User: How does a nanobody grip a helical surface where small hydrophobic patches sit among charged and polar side chains?

Expert: It has to cover the patches while leaving buried polar groups with partners. That is the problem posed by this target, a DUF47 family protein from a Chlorobiaceae bacterium. All structures and outcomes here are computed, not measured.

User: Here is the target, possibly one domain of the protein: MRANDLIKTIGNVIVEVDVIRSSLGRNTSDRVHLDNVRDELDTCQRKIVRSFIDENTEDFKKHAAALKEVDKELCRTIDDMKKLTETLANLDRFVSAVGKIVALIV

And the starting nanobody: EVQLVESGGGLVQAGGSLGLSCSASGLEFRIQNMGWYRQAPGKQREFVARISFVGNTDYADTVKGRFTISRDNAKNTVYLQMNSLKPEDTAVYYCSSQVYGLPPYWGQGTLVTVSS

Modelled complex:
Amino acid sequence: MRANDLIKTIGNVIVEVDVIRSSLGRNTSDRVHLDNVRDELDTCQRKIVRSFIDENTEDFKKHAAALKEVDKELCRTIDDMKKLTETLANLDRFVSAVGKIVALIV
Amino acid sequence: EVQLVESGGGLVQAGGSLGLSCSASGLEFRIQNMGWYRQAPGKQREFVARISFVGNTDYADTVKGRFTISRDNAKNTVYLQMNSLKPEDTAVYYCSSQVYGLPPYWGQGTLVTVSS
């Protein structure tokens, strides 16, 4: 996964989060959780866009592979509101994986 | 009622280390974005470190490599480990708690004095 693919992947998840957020009442626990997810992903995406990441390091390849795996799990549930609890857990894992990649920014 | 209570401040010699804690109550800690800010006499409050609800961290350039923020969700506590302290680090340190879209909560602060 290249850095440009990472930016696109984050953007796609933000769009899906925005769809789910719009269906939930403000100040509900799940809505607040999703608002935090959205804000953190937007922050991370901006950092990646404005920076350089060495894509050839073992650390980048490891964390990018982990992110890709979490993204696959996320895609299985994100369109099904009956699985919102599972989606929230996978979103937390996704945000955490993105944060580990951001930590590699030089 | 939301309460953020800082502890661990004190007097320390330059080059020394000090650990701060902030205990939170009256809120759902697991979803809070936690932070440390500081204010020296006659200066504006400035950002020191943050740790997001999932554990992602950010630091002010002036403290990178010397300070470490961490959290323990089981204890509703955020920590700031301060190493290689300098006189310039002398300030009142404030804990903050925030979720996106809502005003932050602030603690009352703990004084850190770094002597030469």

Numbering is sequential along each chain, not an antibody scheme. Mutated residues are always the nanobody's, and the partners they touch are the target's.

Take E28S/F53L/V99F. E28 grazes S29, F53 rests on N36 and V37, and V99 on V32. Is predicted binding better, or not?

Expert: Not. It's far worse, with no reliable pose. Three simultaneous mutations leave the cause open, and the start remains the baseline.

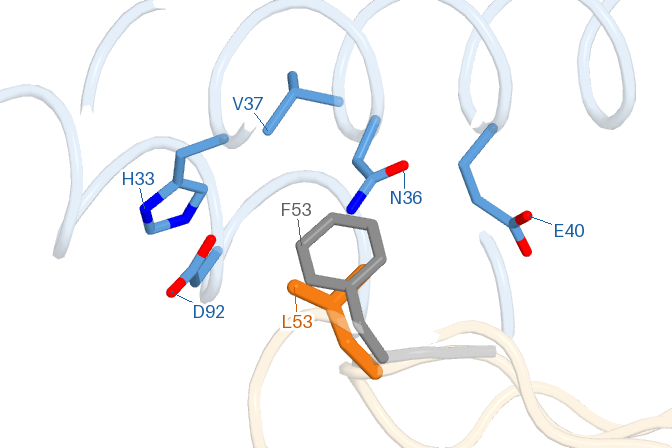
F53L overlaid on the baseline pose near N36 and V37, with the old side chain gray, the new orange and target residues blue. Only one of the repeated predictions is pictured each time, with dashes for its possible hydrogen bonds; the text goes by what most predictions agree on, which may be fewer bonds.

User: I'm worried R30K/I31W/S52R might wreck binding. R30 brushes H33, S52 brushes E40, and I31 sits against V32, its backbone hydrogen-bonding to N36. Should I be?

Expert: Yes, binding is predicted to worsen sharply. No dependable pose emerges, perhaps because tryptophan and arginine crowd the site.

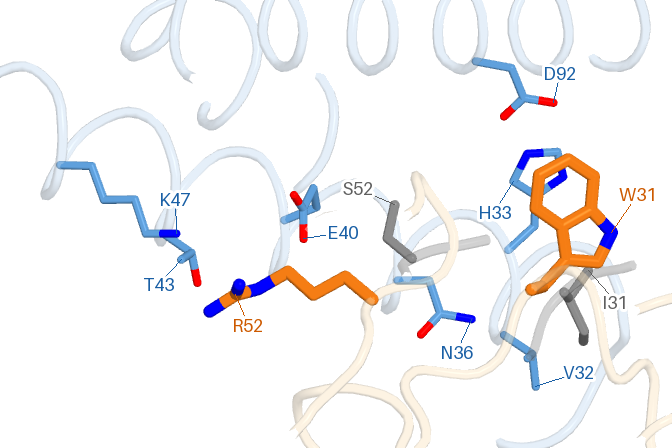
I31W and S52R with target V32, N36 and E40.

User: Is Q32Y/V99E/Y100P a stronger or weaker predicted binder than the baseline? Q32 has no steady partner, V99 meets V32, and Y100 lies on D35 and D39 with a backbone hydrogen bond to N36.

Expert: Neither; it's predicted to bind about equally, so the baseline stays. Y32 reaches target V32, E99 only skims N27 and V32, and F53 picks up V95. P100 covers D35, N36 and D39 but loses the hydrogen bond. Gains and losses may cancel.

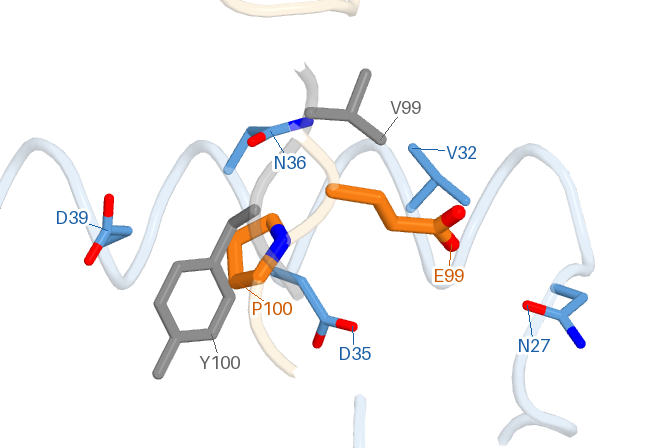
Y100P and V99E with target V32, D35, N36 and D39.

User: Can R30N/F53L/Y100F out-bind the baseline? It alters the light touch on H33, the ring on N36 and V37, and the tyrosine over D35 and D39.

Expert: No, it's predicted to fall far short, without a settled pose. Phenylalanine lacks tyrosine's hydroxyl, which might matter beside aspartates.

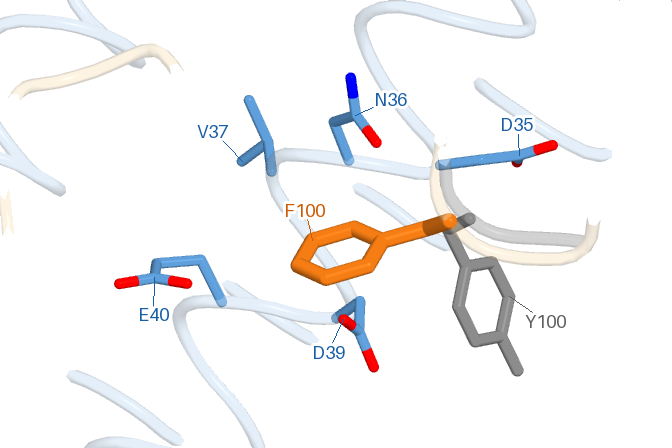
Y100F overlaid on the baseline pose near D35 and D39.

User: D58 forms a salt bridge with K47, V99 meets V32, and Y100 covers the aspartates. Does D58P/V99L/Y100F improve predicted binding?

Expert: No, it's much worse and can't be placed confidently. Proline cannot keep the salt bridge, which is one possible cause.

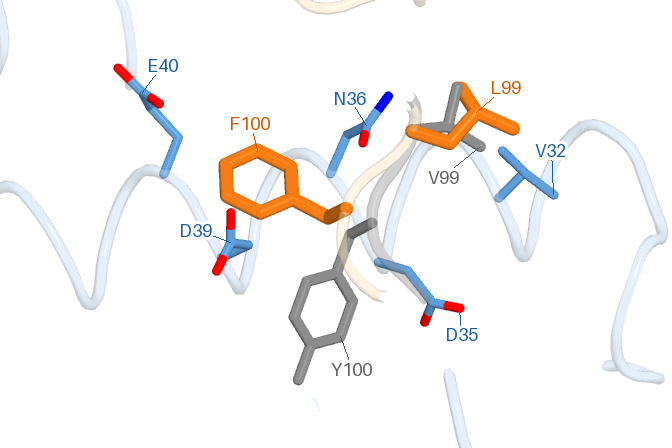
Y100F and V99L overlaid on the baseline pose near V32, D35 and D39.

User: Should F53L/Y100L/L102D worry me? It replaces the rings on V37 and D39, plus a leucine that grazes N27.

Expert: Yes, expect much weaker binding, with no clear pose. Losing both rings may leave too little packing, and aspartate adds negative charge near an acidic surface.

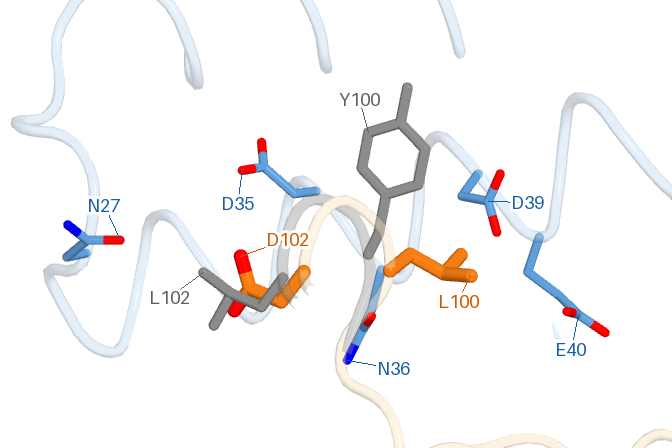
Y100L and L102D overlaid on the baseline pose near N27, D35 and D39.

User: Stronger or weaker with I31V/V54L/Y100F? I31 contacts V32 and N36, Y100 the aspartates, and V54 nestles against D92, V95 and S96.

Expert: Far weaker in the prediction, with no trustworthy pose. These conservative swaps may upset a close fit. Every variant with Y100F has fared poorly so far, but none isolates it.

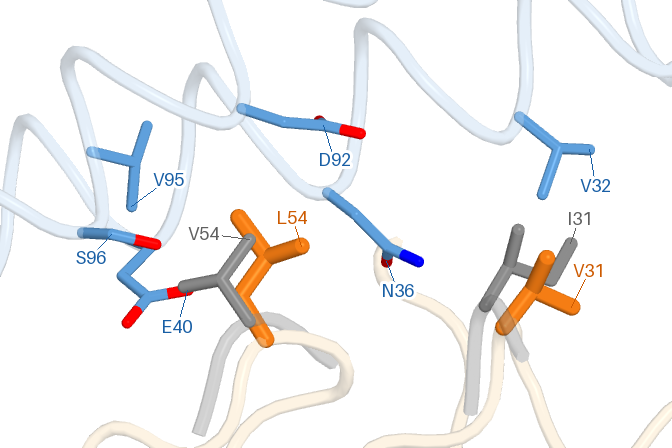
V54L and I31V with target V32, D92, V95 and S96.

User: Can E28L/R50F/F53Y beat the baseline? E28 brushes S29, R50 forms a salt bridge with E40, and F53 covers N36 and V37.

Expert: No, predicted binding falls far short and the pose is uncertain. Removing a positive partner for E40 could contribute.

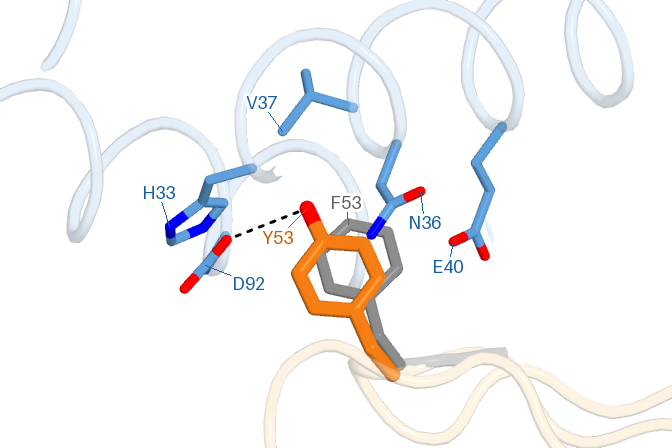
F53Y with target N36, V37 and E40.

User: I31 leans on V32, N56 hydrogen-bonds to E40, and D58 pairs with K47. Is predicted binding better after I31V/N56D/D58E?

Expert: No, much worse, with no convincing pose. D56 might repel E40, while the longer E58 might misplace its charge.

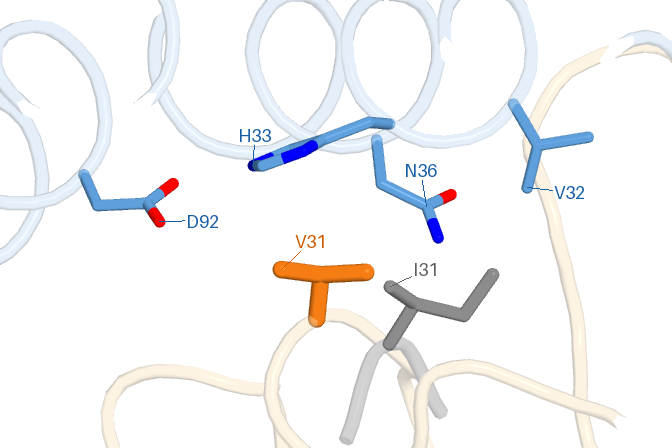
I31V with target V32, H33 and N36.

User: Could S52D/V54D/D58N hurt? S52 grazes E40, V54 fits against D92, V95 and S96, and D58 holds K47.

Expert: Yes, binding is predicted to drop steeply, and no firm pose forms. The likely trouble is putting carboxylates beside E40 and D92 while removing the one facing K47.

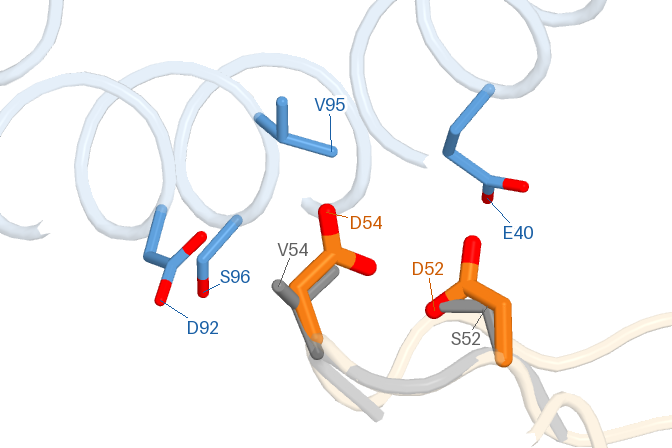
V54D and S52D overlaid on the baseline pose near E40, D92 and V95.

User: Which describes F53W/Y100H/L102A, stronger or weaker? F53 lies on N36 and V37, Y100 on D35 and D39, and L102 skims N27.

Expert: A stronger predicted binder, and the new baseline. W53 keeps the old contacts, extends to E40 and V95, and both packs against and hydrogen-bonds to D92. H100 retains its packing and the backbone bond to N36, adding a hydrogen bond to D39. A102 has no steady partner, and N56 loses its bond to E40. Ring NH donors plausibly suit these carboxylates, though no single mutation can take the credit.

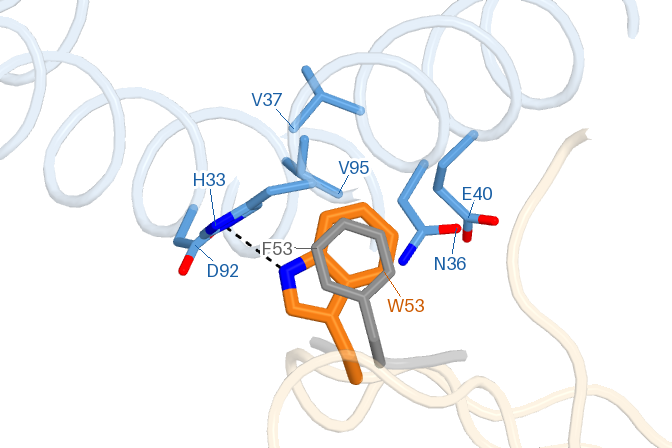
F53W with target N36, V37, E40, D92 and V95.

User: Can W53L/V99T/H100Y out-bind that? W53 spans from N36 to V95 and bonds to D92, V99 meets V32, and H100 bonds to N36 and D39.

Expert: Yes, it's predicted to, and it becomes the baseline. L53 touches just N36 and V37, while T99 skims V32, D35 and N36. Y100 lacks the histidine's hydrogen bonds but spreads over R21, D35, R38 and D39. Nanobody N33 gains packing on N36 and a bond to its backbone, and S52 settles against E40.

The loops may be seating better overall. Leucine at 53 also appeared in much weaker variants, so its value seems to depend on the accompanying mutations.

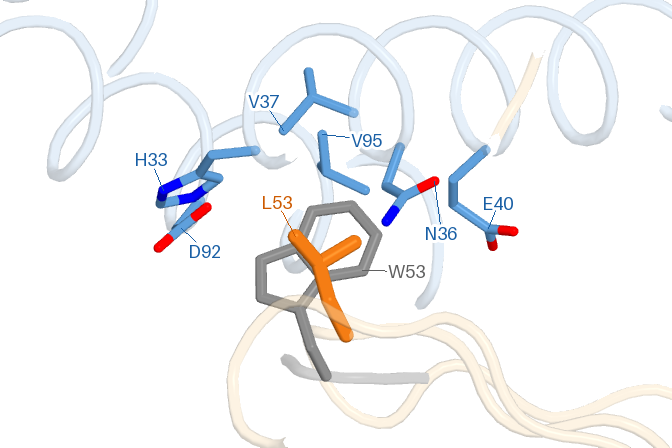
W53L with target N36, V37, D92 and V95.

User: Now I31 covers V32 and H33 and bonds to N36, V54 meets D92, V95 and S96, and T99 skims V32. Does I31T/V54Y/T99H bind better in the model?

Expert: No, far worse, with no reliable pose. Tyrosine may be too large for valine's spot, and threonine offers less hydrophobic surface than isoleucine.

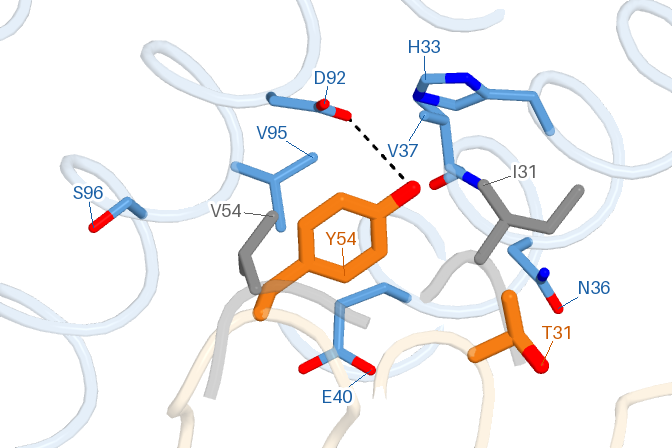
V54Y and I31T with target H33, D92, V95 and S96.

User: Is I31L/N56H/T57V a risk? I31 covers V32 and H33, T57 brushes K47, and N56 in this baseline hydrogen-bonds to E40 and the V95 backbone.

Expert: Yes, predicted binding worsens greatly. L31 keeps the same contacts. H56 still bonds to E40 and packs against it, V95 and G99, but loses the backbone bond. V57 has no steady partner, V54 leaves S96, and N33 gains a bond to D39. These modest shifts don't explain so large a drop.

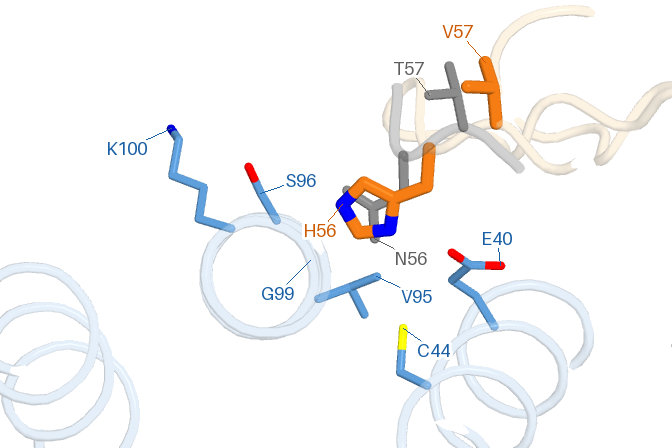
N56H and T57V with target E40, V95 and G99.

User: Stronger or weaker with V54A/T57Y/Y100K? V54 touches D92, V95 and S96, T57 grazes K47, and Y100 covers R21, D35, R38 and D39.

Expert: A much weaker predicted binder. A54 loses D92, Y57 finds no steady partner, and K100 keeps only D39. I31 gains S29, L53 gains H33, and S52 trades packing on E40 for a hydrogen bond, while N33 loses its bond to the N36 backbone. Lysine's charge looks apt for aspartates, but R21 and R38 may repel it, and it covers less than the ring did.

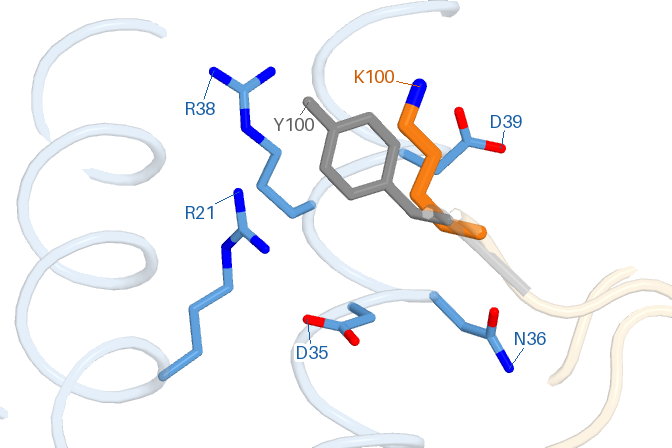
Y100K with target R21, D35, R38 and D39.

User: Can N33D/V54Y/Q98N outdo the baseline? N33 bonds to the N36 backbone, V54 sits by D92, V95 and S96, and Q98 brushes N36.

Expert: No, it's predicted to trail far behind, with no credible pose. Aspartate gives up asparagine's donor near acidic residues, and tyrosine may again crowd position 54.

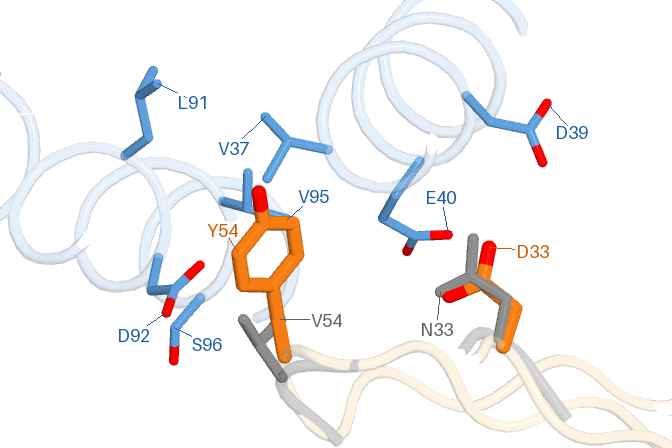
V54Y and N33D overlaid on the baseline pose near D39, E40, D92 and V95.

User: L53 rests on N36 and V37, T57 grazes K47, and D58 pairs with it. Is predicted binding better after L53A/T57A/D58H?

Expert: No, it's far worse and the pose is unresolved. Reduced packing and a lost salt bridge could both contribute.

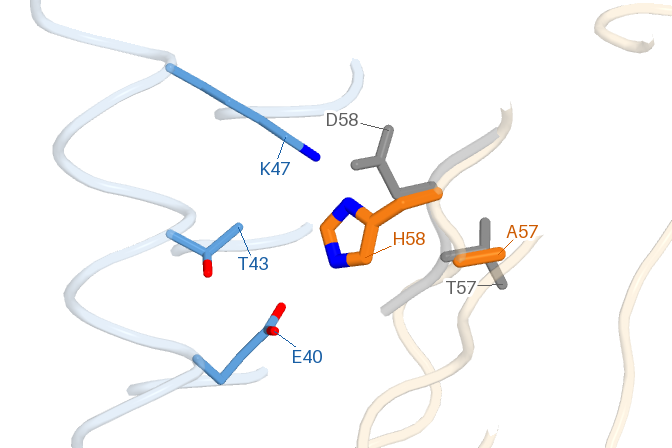
D58H and T57A overlaid on the baseline pose near E40, T43 and K47.

User: Which design comes out best, and what does this target want?

Expert: The best carries F53L/V99T/L102A relative to the start. It's predicted to bind far better, with a moderately confident interface.

Its sequence is: EVQLVESGGGLVQAGGSLGLSCSASGLEFRIQNMGWYRQAPGKQREFVARISLVGNTDYADTVKGRFTISRDNAKNTVYLQMNSLKPEDTAVYYCSSQTYGAPPYWGQGTLVTVSS

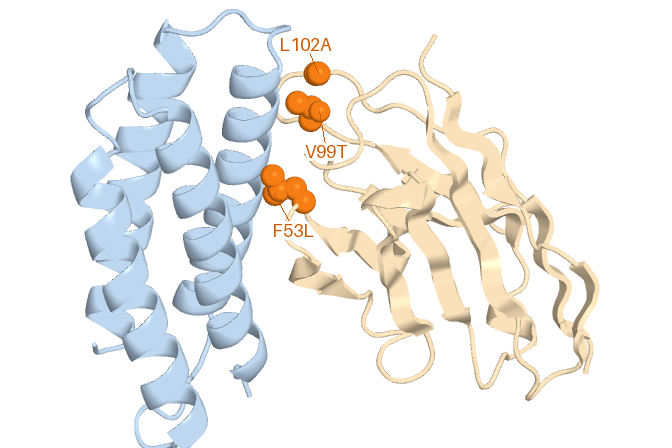
The final complex, with the target pale blue, the nanobody pale orange and side chains differing from the start as orange spheres.

The predictions favor compact hydrophobic side chains on the target's valines: nanobody I31 on V32, L53 on V37 and V54 on V95. Tryptophan also serves at 53 in one combination. They favor neutral polar residues at 33 and 56, where asparagines bond to the N36 backbone and to E40 and the V95 backbone, with a small serine at 52 against E40. D58 supplies the negative charge for K47. Position 100 seems to suit a polar ring, tyrosine or histidine, over D35 and D39, although proline is tolerated in one variant.

They disfavor new carboxylates facing the target's acidic residues, resizing V54, and replacing I31 or D58. Every variant making those changes fares far worse, but each carries other mutations too, so these preferences remain inferences.